Q: What is the target?

A: It is a minor tail protein, or possibly one domain of it.

Q: Where is the site, given these sequences?

Target: MQRIDNVDELNTLPQFSVVQFRGLELGESRRLVWQLDGAWFAPGSDDFMYGYQFPQEAYPARVLWRPDQEA

Starting nanobody: QVQLQESGGGLVQAGGSLRLSCAASGSISSNYIMGWYRQAPGKEREFVATIPSEEFTLYADSVKGRFTISRDNAKNTVYLQMNSLKPEDTAVYYCAVFVQPDDGSTGVTVYWGQGTQVTVSS

Co-folded model of the target and the binder:
């Protein structure tokens, strides 16, 4: 399971990668799982984020799935 | 805690259509990403489509415009309408769900279905 410590590493992930950020409590704070398609999309919400918008407290993230090795 | 039941696979001629279904049962929170992945023999499993919310649907470039993902939240079921099928779409199609726990913990769990075979003949 690949560990992501910062936005520079986050920006290396290929499209459609799915990550879990660590326990960030913001508003509807339980949005830990996100999927990349140009921007990051979380379940059950209109919200999307660009990688630079995740606060440092959200890291480390862990890659749950990515297209280029998980056969 | 979550079980996935896929259906709708089969053999179809190129240019044809199939509709896949995946029903999730068990304890599922409202915070999950559900969708479809596929794996052809000798290839890596690849992303096909997910539907994180009612307003956002994500598609692999290879299927965009031909496949449509939809969901019935009351039944925790996703559907994949596959039109204009090509031999390159031949694969085992897996339903997947990425589930965030309701209890405030950070342990996201990934569940995979057993897969359903789609074979597109030319």
């Amino acid at each position: 399971m690949q560990r992501i410590d910062n936005v520079d590493e986050l920006n290396t992930l290929p499209q459609f990668s799915v990550v879990q950020f660590r326990g960030l409590e913001l508003g509807e704070s339980r949005r830990l799982v996100w999927q990349l398609d140009g921007a990051w999309f979380a379940p059950g919400s209109d919200d999307f984020m660009y990688g630079y918008q995740f606060p440092q407290e959200a890291y480390p993230a862990r890659v749950l799935w990515r297209p280029d090795q998980e056969a | 805690q979550v079980q996935l039941q896929e259906s709708g696979g089969g053999l179809v001629q190129a240019g044809g259509s199939l509709r896949l279904s995946c029903a999730a049962s068990g304890s599922i929170s409202s915070n999950y990403i559900m969708g479809w992945y596929r794996q052809a023999p000798g290839k890596e499993r690849e992303f096909v489509a997910t539907i994180p919310s009612e307003e956002f649907t994500l598609y692999a470039d290879s299927v965009k415009g031909r496949f449509t993902i939809s969901r019935d939240n009351a039944k925790n079921t996703v559907y994949l309408q596959m039109n204009s099928l090509k031999p390159e779409d031949t694969a085992v199609y897996y339903c997947a769900v990425f589930v965030q726990p309701d209890d405030g913990s950070t342990g996201v769990t990934v569940y995979w279905g057993q897969g359903t075979q789609v074979t597109v003949s030319s």

A: Numbering runs sequentially along each chain, not by an antibody scheme. The site spans the target's strand residues Phe16, Val18, Gln20, Gln35, Phe41, Leu64 and Trp65, plus loops around Arg30, Asp37 and Pro43. Every structure and outcome here is computed rather than measured.

Q: What happens with N31K and S53Q? The binder's Asn31, in CDR1, grazes the target's Arg30 and Pro43. Its Ser53, in CDR2, rests on Gly44 and hydrogen-bonds to the Ser45 backbone.

A: The variant ranks far worse and cannot be placed reliably. Lysine may repel Arg30, or glutamine may be too long for serine's bond.

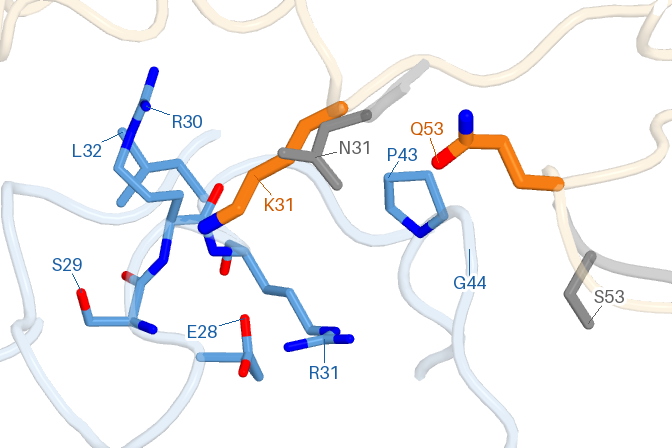
N31K and S53Q near the target's Arg30, Pro43 and Gly44, with old side chains gray, new ones orange and target residues blue. Here and below, any dashes link polar atoms that lie close in one sampled model; the discussion ignores those that don't recur across predictions.

Q: And Y32L with V108D? Tyr32 in CDR1 brushes the target's Pro43, while Val108 in CDR3 sits against Gln20 and Leu64.

A: This pair is predicted to be very harmful, leaving the pose uncertain. Burying a charge against the target's Leu64 is plausibly costly.

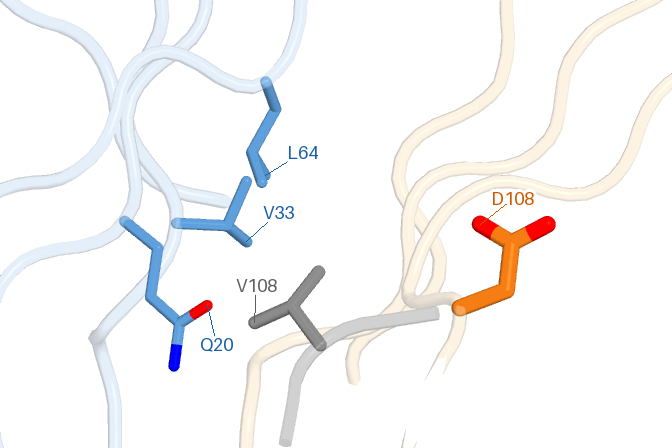
V108D beside the target's Gln20, Val33 and Leu64.

Q: How about L58A and D102P? Leu58 in CDR2 lies across the target's Gln35, Asp37 and Phe41, and the backbone of Asp102 in CDR3 hydrogen-bonds to Arg30.

A: The variant underperforms in silico, with no dependable pose. Alanine may leave a gap, and proline could distort CDR3.

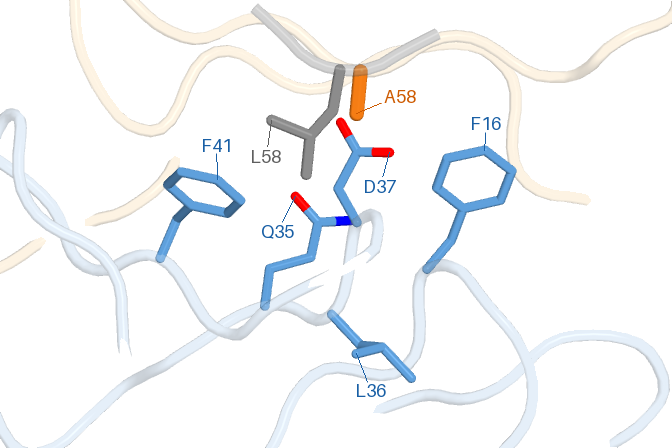
L58A near the target's Gln35, Asp37 and Phe41.

Q: What of N31D with Y32L, where both original residues lightly touch the target's Pro43, and Asn31 also Arg30?

A: Binding is less likely, by the model, and the placement is unclear. Such faint contacts explain little, though Tyr32 might support CDR1's shape.

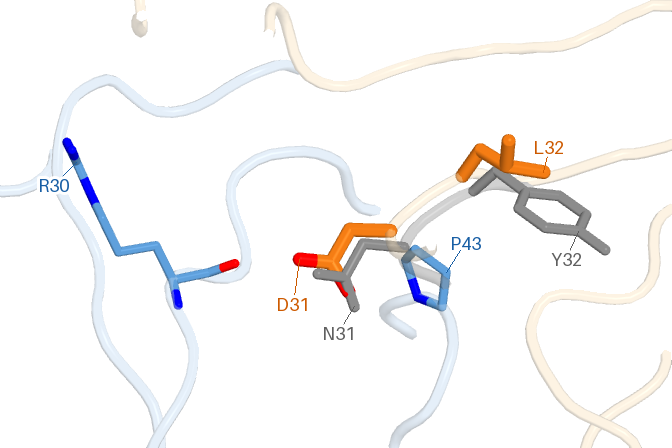
N31D and Y32L near the target's Arg30 and Pro43.

Q: Take T50N and Y59W, both in CDR2. Thr50 leans on the target's Gln35 and hydrogen-bonds to it, while Tyr59 skims Phe16.

A: They rank worse, and no trustworthy complex emerges. Asparagine can also hydrogen-bond, but perhaps not with threonine's geometry.

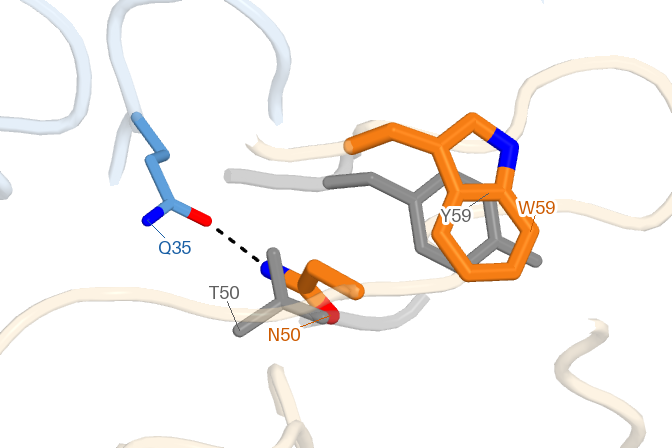
T50N and Y59W with the target's Gln35.

Q: What about T50F and S53F, replacing the hydroxyls that bond to the target's Gln35 and Ser45?

A: A much weaker binder is expected, with its position unresolved. Phenylalanine can make neither side-chain bond and may crowd both spots.

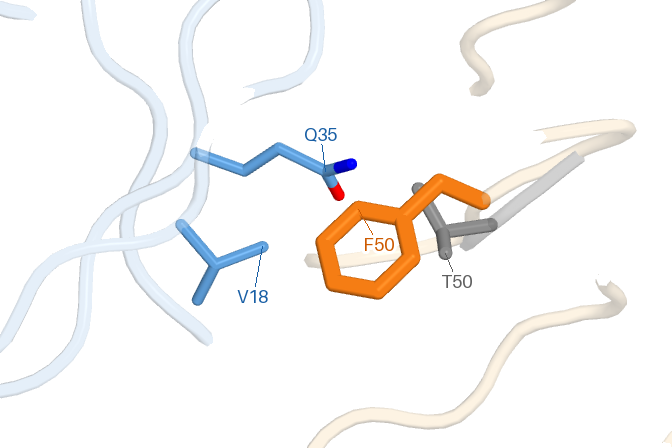
T50F near the target's Val18 and Gln35.

Q: How do Y32F and E55D fare? Tyr32 just reaches the target's Pro43, and Glu55 in CDR2 lies near the similarly charged Asp46.

A: They underperform badly in silico and give no reliable pose. The contacts don't explain so large a loss from such conservative substitutions.

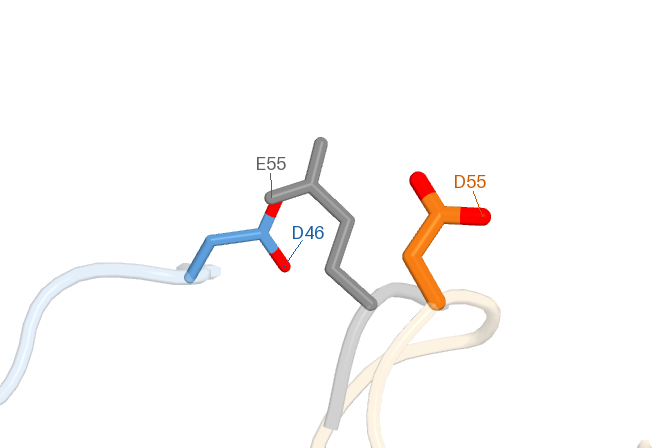
E55D near the target's Asp46.

Q: And T50A with L58T? Both original residues contact the target's Gln35, and Leu58 also covers Asp37 and Phe41.

A: The variant is far less likely to bind, by the model, which cannot place it firmly. Losing a hydrogen bond and some packing around Gln35 may be responsible.

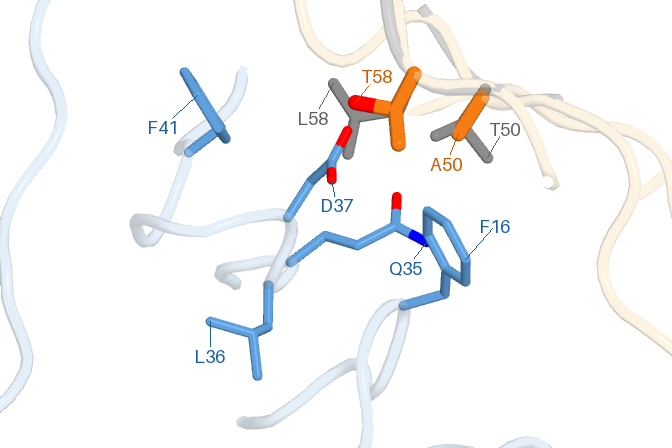
T50A and L58T near the target's Gln35, Asp37 and Phe41.

Q: What about S53A and F56W? Ser53 bonds to the target's Ser45 backbone, and Phe56 in CDR2 presses on Phe41 and Asp46.

A: The combination ranks far worse, its pose in doubt. Alanine lacks the bonding hydroxyl, and tryptophan may fit poorly.

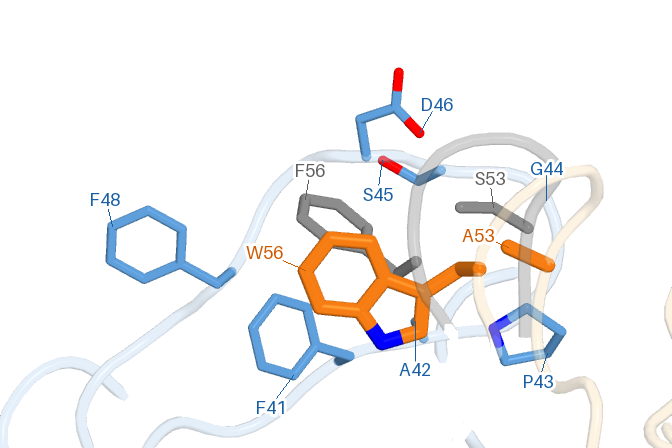
S53A and F56W beside the target's Phe41, Gly44, Ser45 and Asp46.

Q: Suppose S53Q, at that same serine, comes with Q100Y. Gln100 in CDR3 lies against the target's Arg30 and Leu32, hydrogen-bonding to their backbones.

A: That is predicted to be severely harmful, with no settled pose. A tyrosine ring probably cannot reproduce the amide's bonds, although S53Q could equally be responsible.

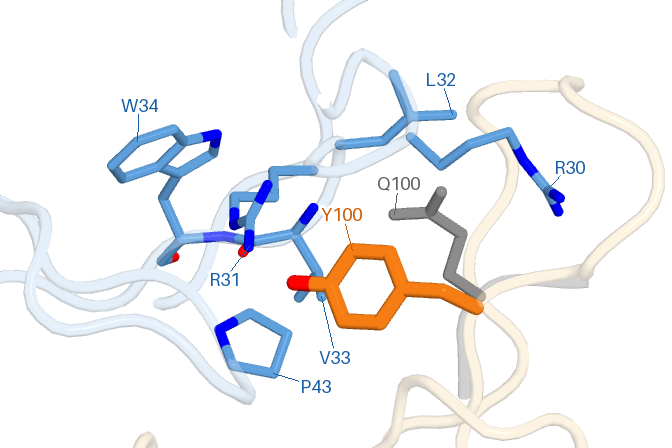
Q100Y near the target's Arg30, Leu32 and Pro43.

Q: What of D103K and G107R in CDR3? Asp103 grazes the target's Arg30, and Gly107 its Gln20.

A: The expectation is a weaker binder, of uncertain placement. Added positive charge may sit badly near the target's Arg30 and Arg62.

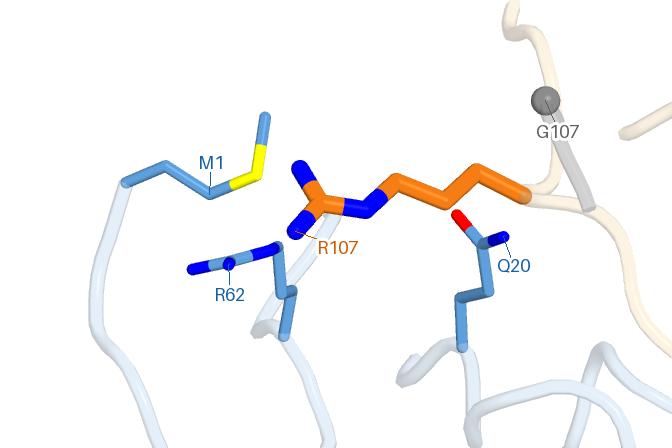
G107R near the target's Gln20 and Arg62.

Q: And E55D with T106V? Glu55 neighbors the target's Asp46, and the backbone of Thr106 in CDR3 hydrogen-bonds to Gln20.

A: This variant ranks worse and lacks a credible pose. Valine keeps the backbone bonding groups and aspartate keeps the charge, so the cause is unclear.

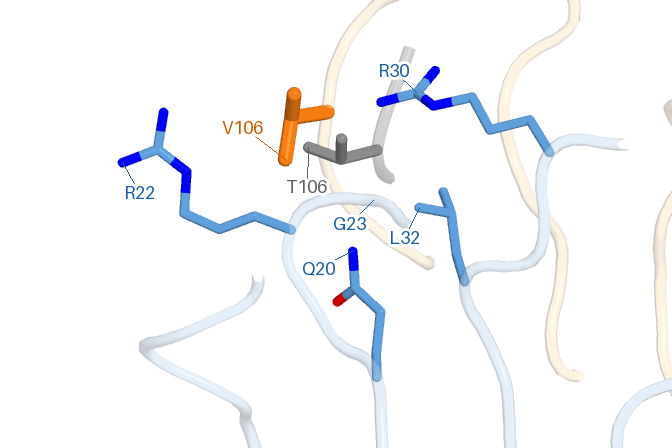
T106V near the target's Gln20, Arg22 and Arg30.

Q: How about G104D and T106I? Gly104 in CDR3 brushes the target's Arg30, and Thr106 has that bond to Gln20.

A: Together they are predicted to be harmless, ranking about level, and the starting sequence remains the working design. Asp104 finds no lasting partner, and Ile106 only skims the target's Arg62. Thr106's bond therefore seems dispensable.

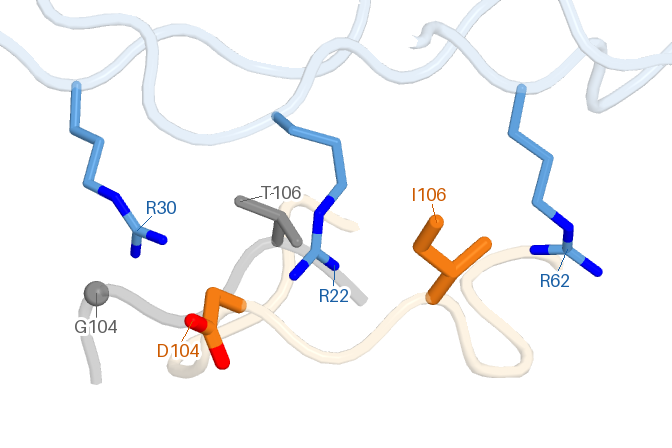
G104D and T106I near the target's Arg22, Arg30 and Arg62.

Q: What happens with Y32W and Y59D? These tyrosines make glancing contact with the target's Pro43 and Phe16, respectively.

A: The pair underperforms in silico, with no clear pose. The contacts offer little explanation, but either tyrosine might support the nanobody's own structure.

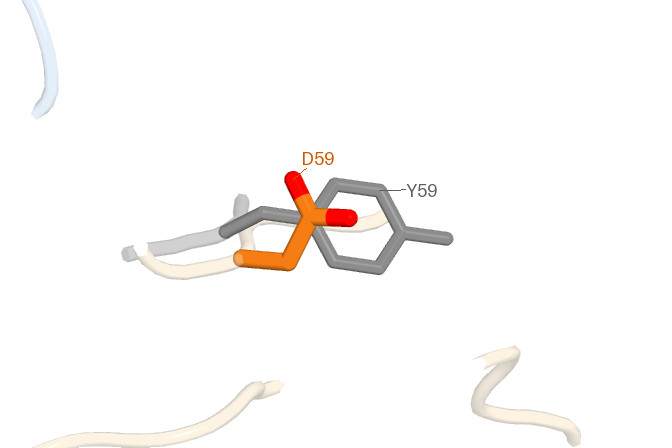
Y59D, with no target residue close enough to be drawn.

Q: What about P52T and F56R in CDR2? Pro52 rests on the target's Phe41 and shares a backbone hydrogen bond with Gly44, while Phe56 meets Phe41 and Asp46.

A: The variant ranks far better and becomes the working design. Arg56 lies against the target's Phe41 and Asp37, forming a salt bridge with the latter. Thr52 merely brushes Pro43, but the binder's Glu54 now contacts Pro43 and bonds to the Gly44 backbone. The binder's Ile33 gains packing on Gln35 as Thr50 loses it.

Arginine plausibly suits this patch because it can cover an aromatic ring while pairing with an acid. Removing proline may also let the loop resettle, so neither substitution earns the credit alone.

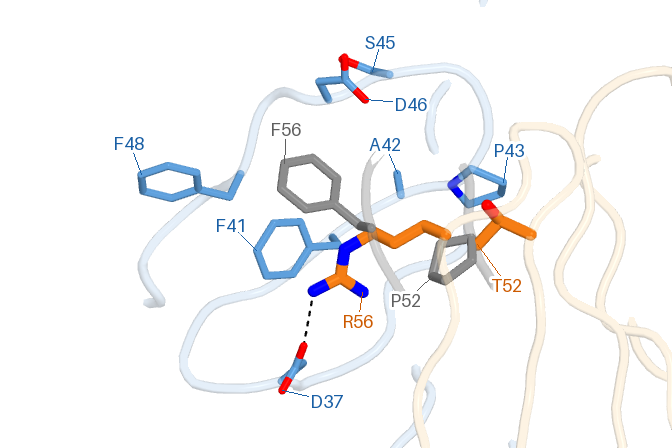
P52T and F56R near the target's Asp37, Phe41 and Pro43.

Q: On that background, what do N31D and D102Y do? Asn31 now sits against the target's Pro43, and Asp102 has no persistent contact.

A: The variant outperforms the working design in silico and replaces it. Asp31 touches the target's Pro43 and Gly44, while Tyr102 has no steady partner. The binder's Gln100 gains packing and a hydrogen bond to the Pro43 backbone, and its Pro101 settles on Leu32.

The benefit may come indirectly, through how the loops sit. N31D earlier ranked worse alongside Y32L, so its own contribution is uncertain.

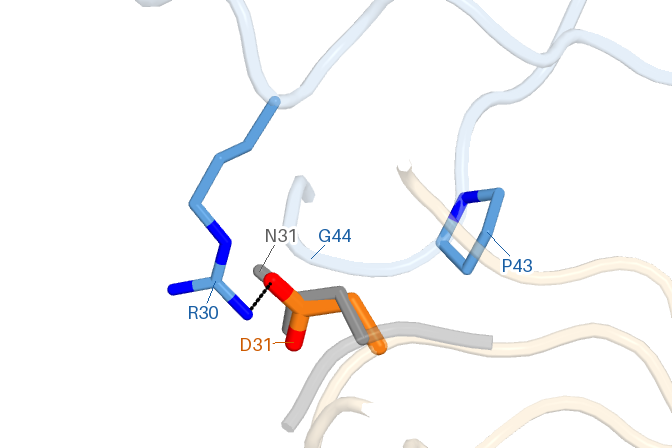
N31D beside the target's Arg30, Pro43 and Gly44.

Q: And L58P with F98W? Leu58 now contacts the target's Phe16, Gln35 and Asp37, and Phe98 in CDR3 nestles against Val18, Leu64 and Trp65.

A: A far weaker binder is expected. Pro58 keeps Phe16 and Asp37 but loses Gln35, Trp98 retains the same partners, and the binder's Thr109 loses its packing and hydrogen bond with Gln20. Proline may disturb the backbone, or the larger ring may displace CDR3.

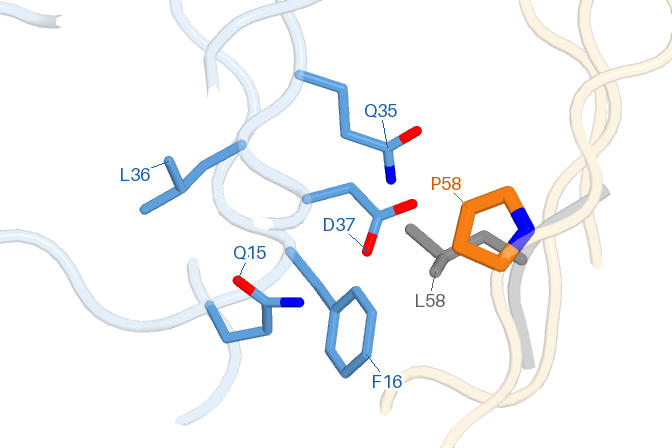
L58P near the target's Phe16, Gln35 and Asp37.

Q: What of T50G and F98Y? Thr50 still bonds to the target's Gln35, and Phe98 occupies that hydrophobic patch.

A: Binding is much less likely, by the model, and the pose becomes unreliable. Glycine gives up the side-chain bond, and tyrosine may push a hydroxyl into nonpolar surroundings.

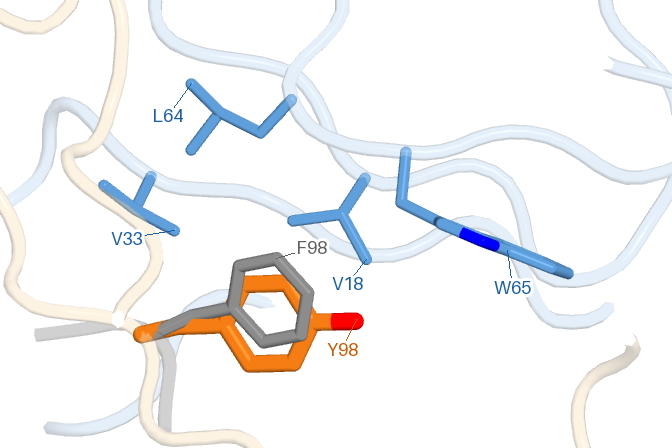
F98Y near the target's Val18, Leu64 and Trp65.

Q: Which design comes out best?

A: The one carrying N31D, P52T, F56R and D102Y, which ranks far better than the start and has a confidently predicted interface.

Final nanobody: QVQLQESGGGLVQAGGSLRLSCAASGSISSDYIMGWYRQAPGKEREFVATITSEERTLYADSVKGRFTISRDNAKNTVYLQMNSLKPEDTAVYYCAVFVQPYDGSTGVTVYWGQGTQVTVSS

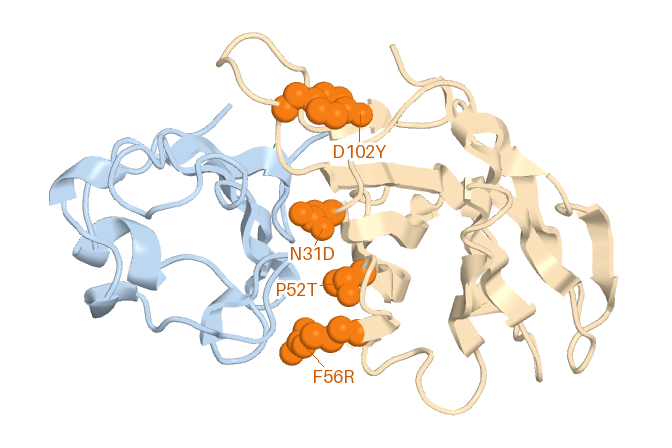
The whole final complex, with the target pale blue, the binder pale orange and side chains that differ from the start as orange spheres.

Q: What does this target want from a binder?

A: The predictions favor aromatic cover for the target's Phe16, Val18, Leu64 and Trp65, supplied by the binder's Phe98 and its framework residues Tyr37, Phe47 and Trp112. Around the target's Gln35, they favor a small hydrogen-bonding threonine at binder position 50, with hydrophobic Ile33 and Leu58 alongside. The target's Asp37 and Phe41 appear to suit arginine at position 56, accompanied by Thr52.

Polar side chains complete the modelled interface: the binder's Gln100 bonds to the backbone of the target's Leu32, Val33 and Pro43, Glu54 to that of Gly44, and Thr109 to Gln20. Asp31 rests on the target's Pro43 and Gly44.

The predictions disfavor replacing the binder's Tyr32, Thr50, Ser53, Leu58 or Phe98, putting a charge at 108, or adding positive charge at 31, 103 and 107. Because substitutions always come in pairs, each of these cautions remains an inference.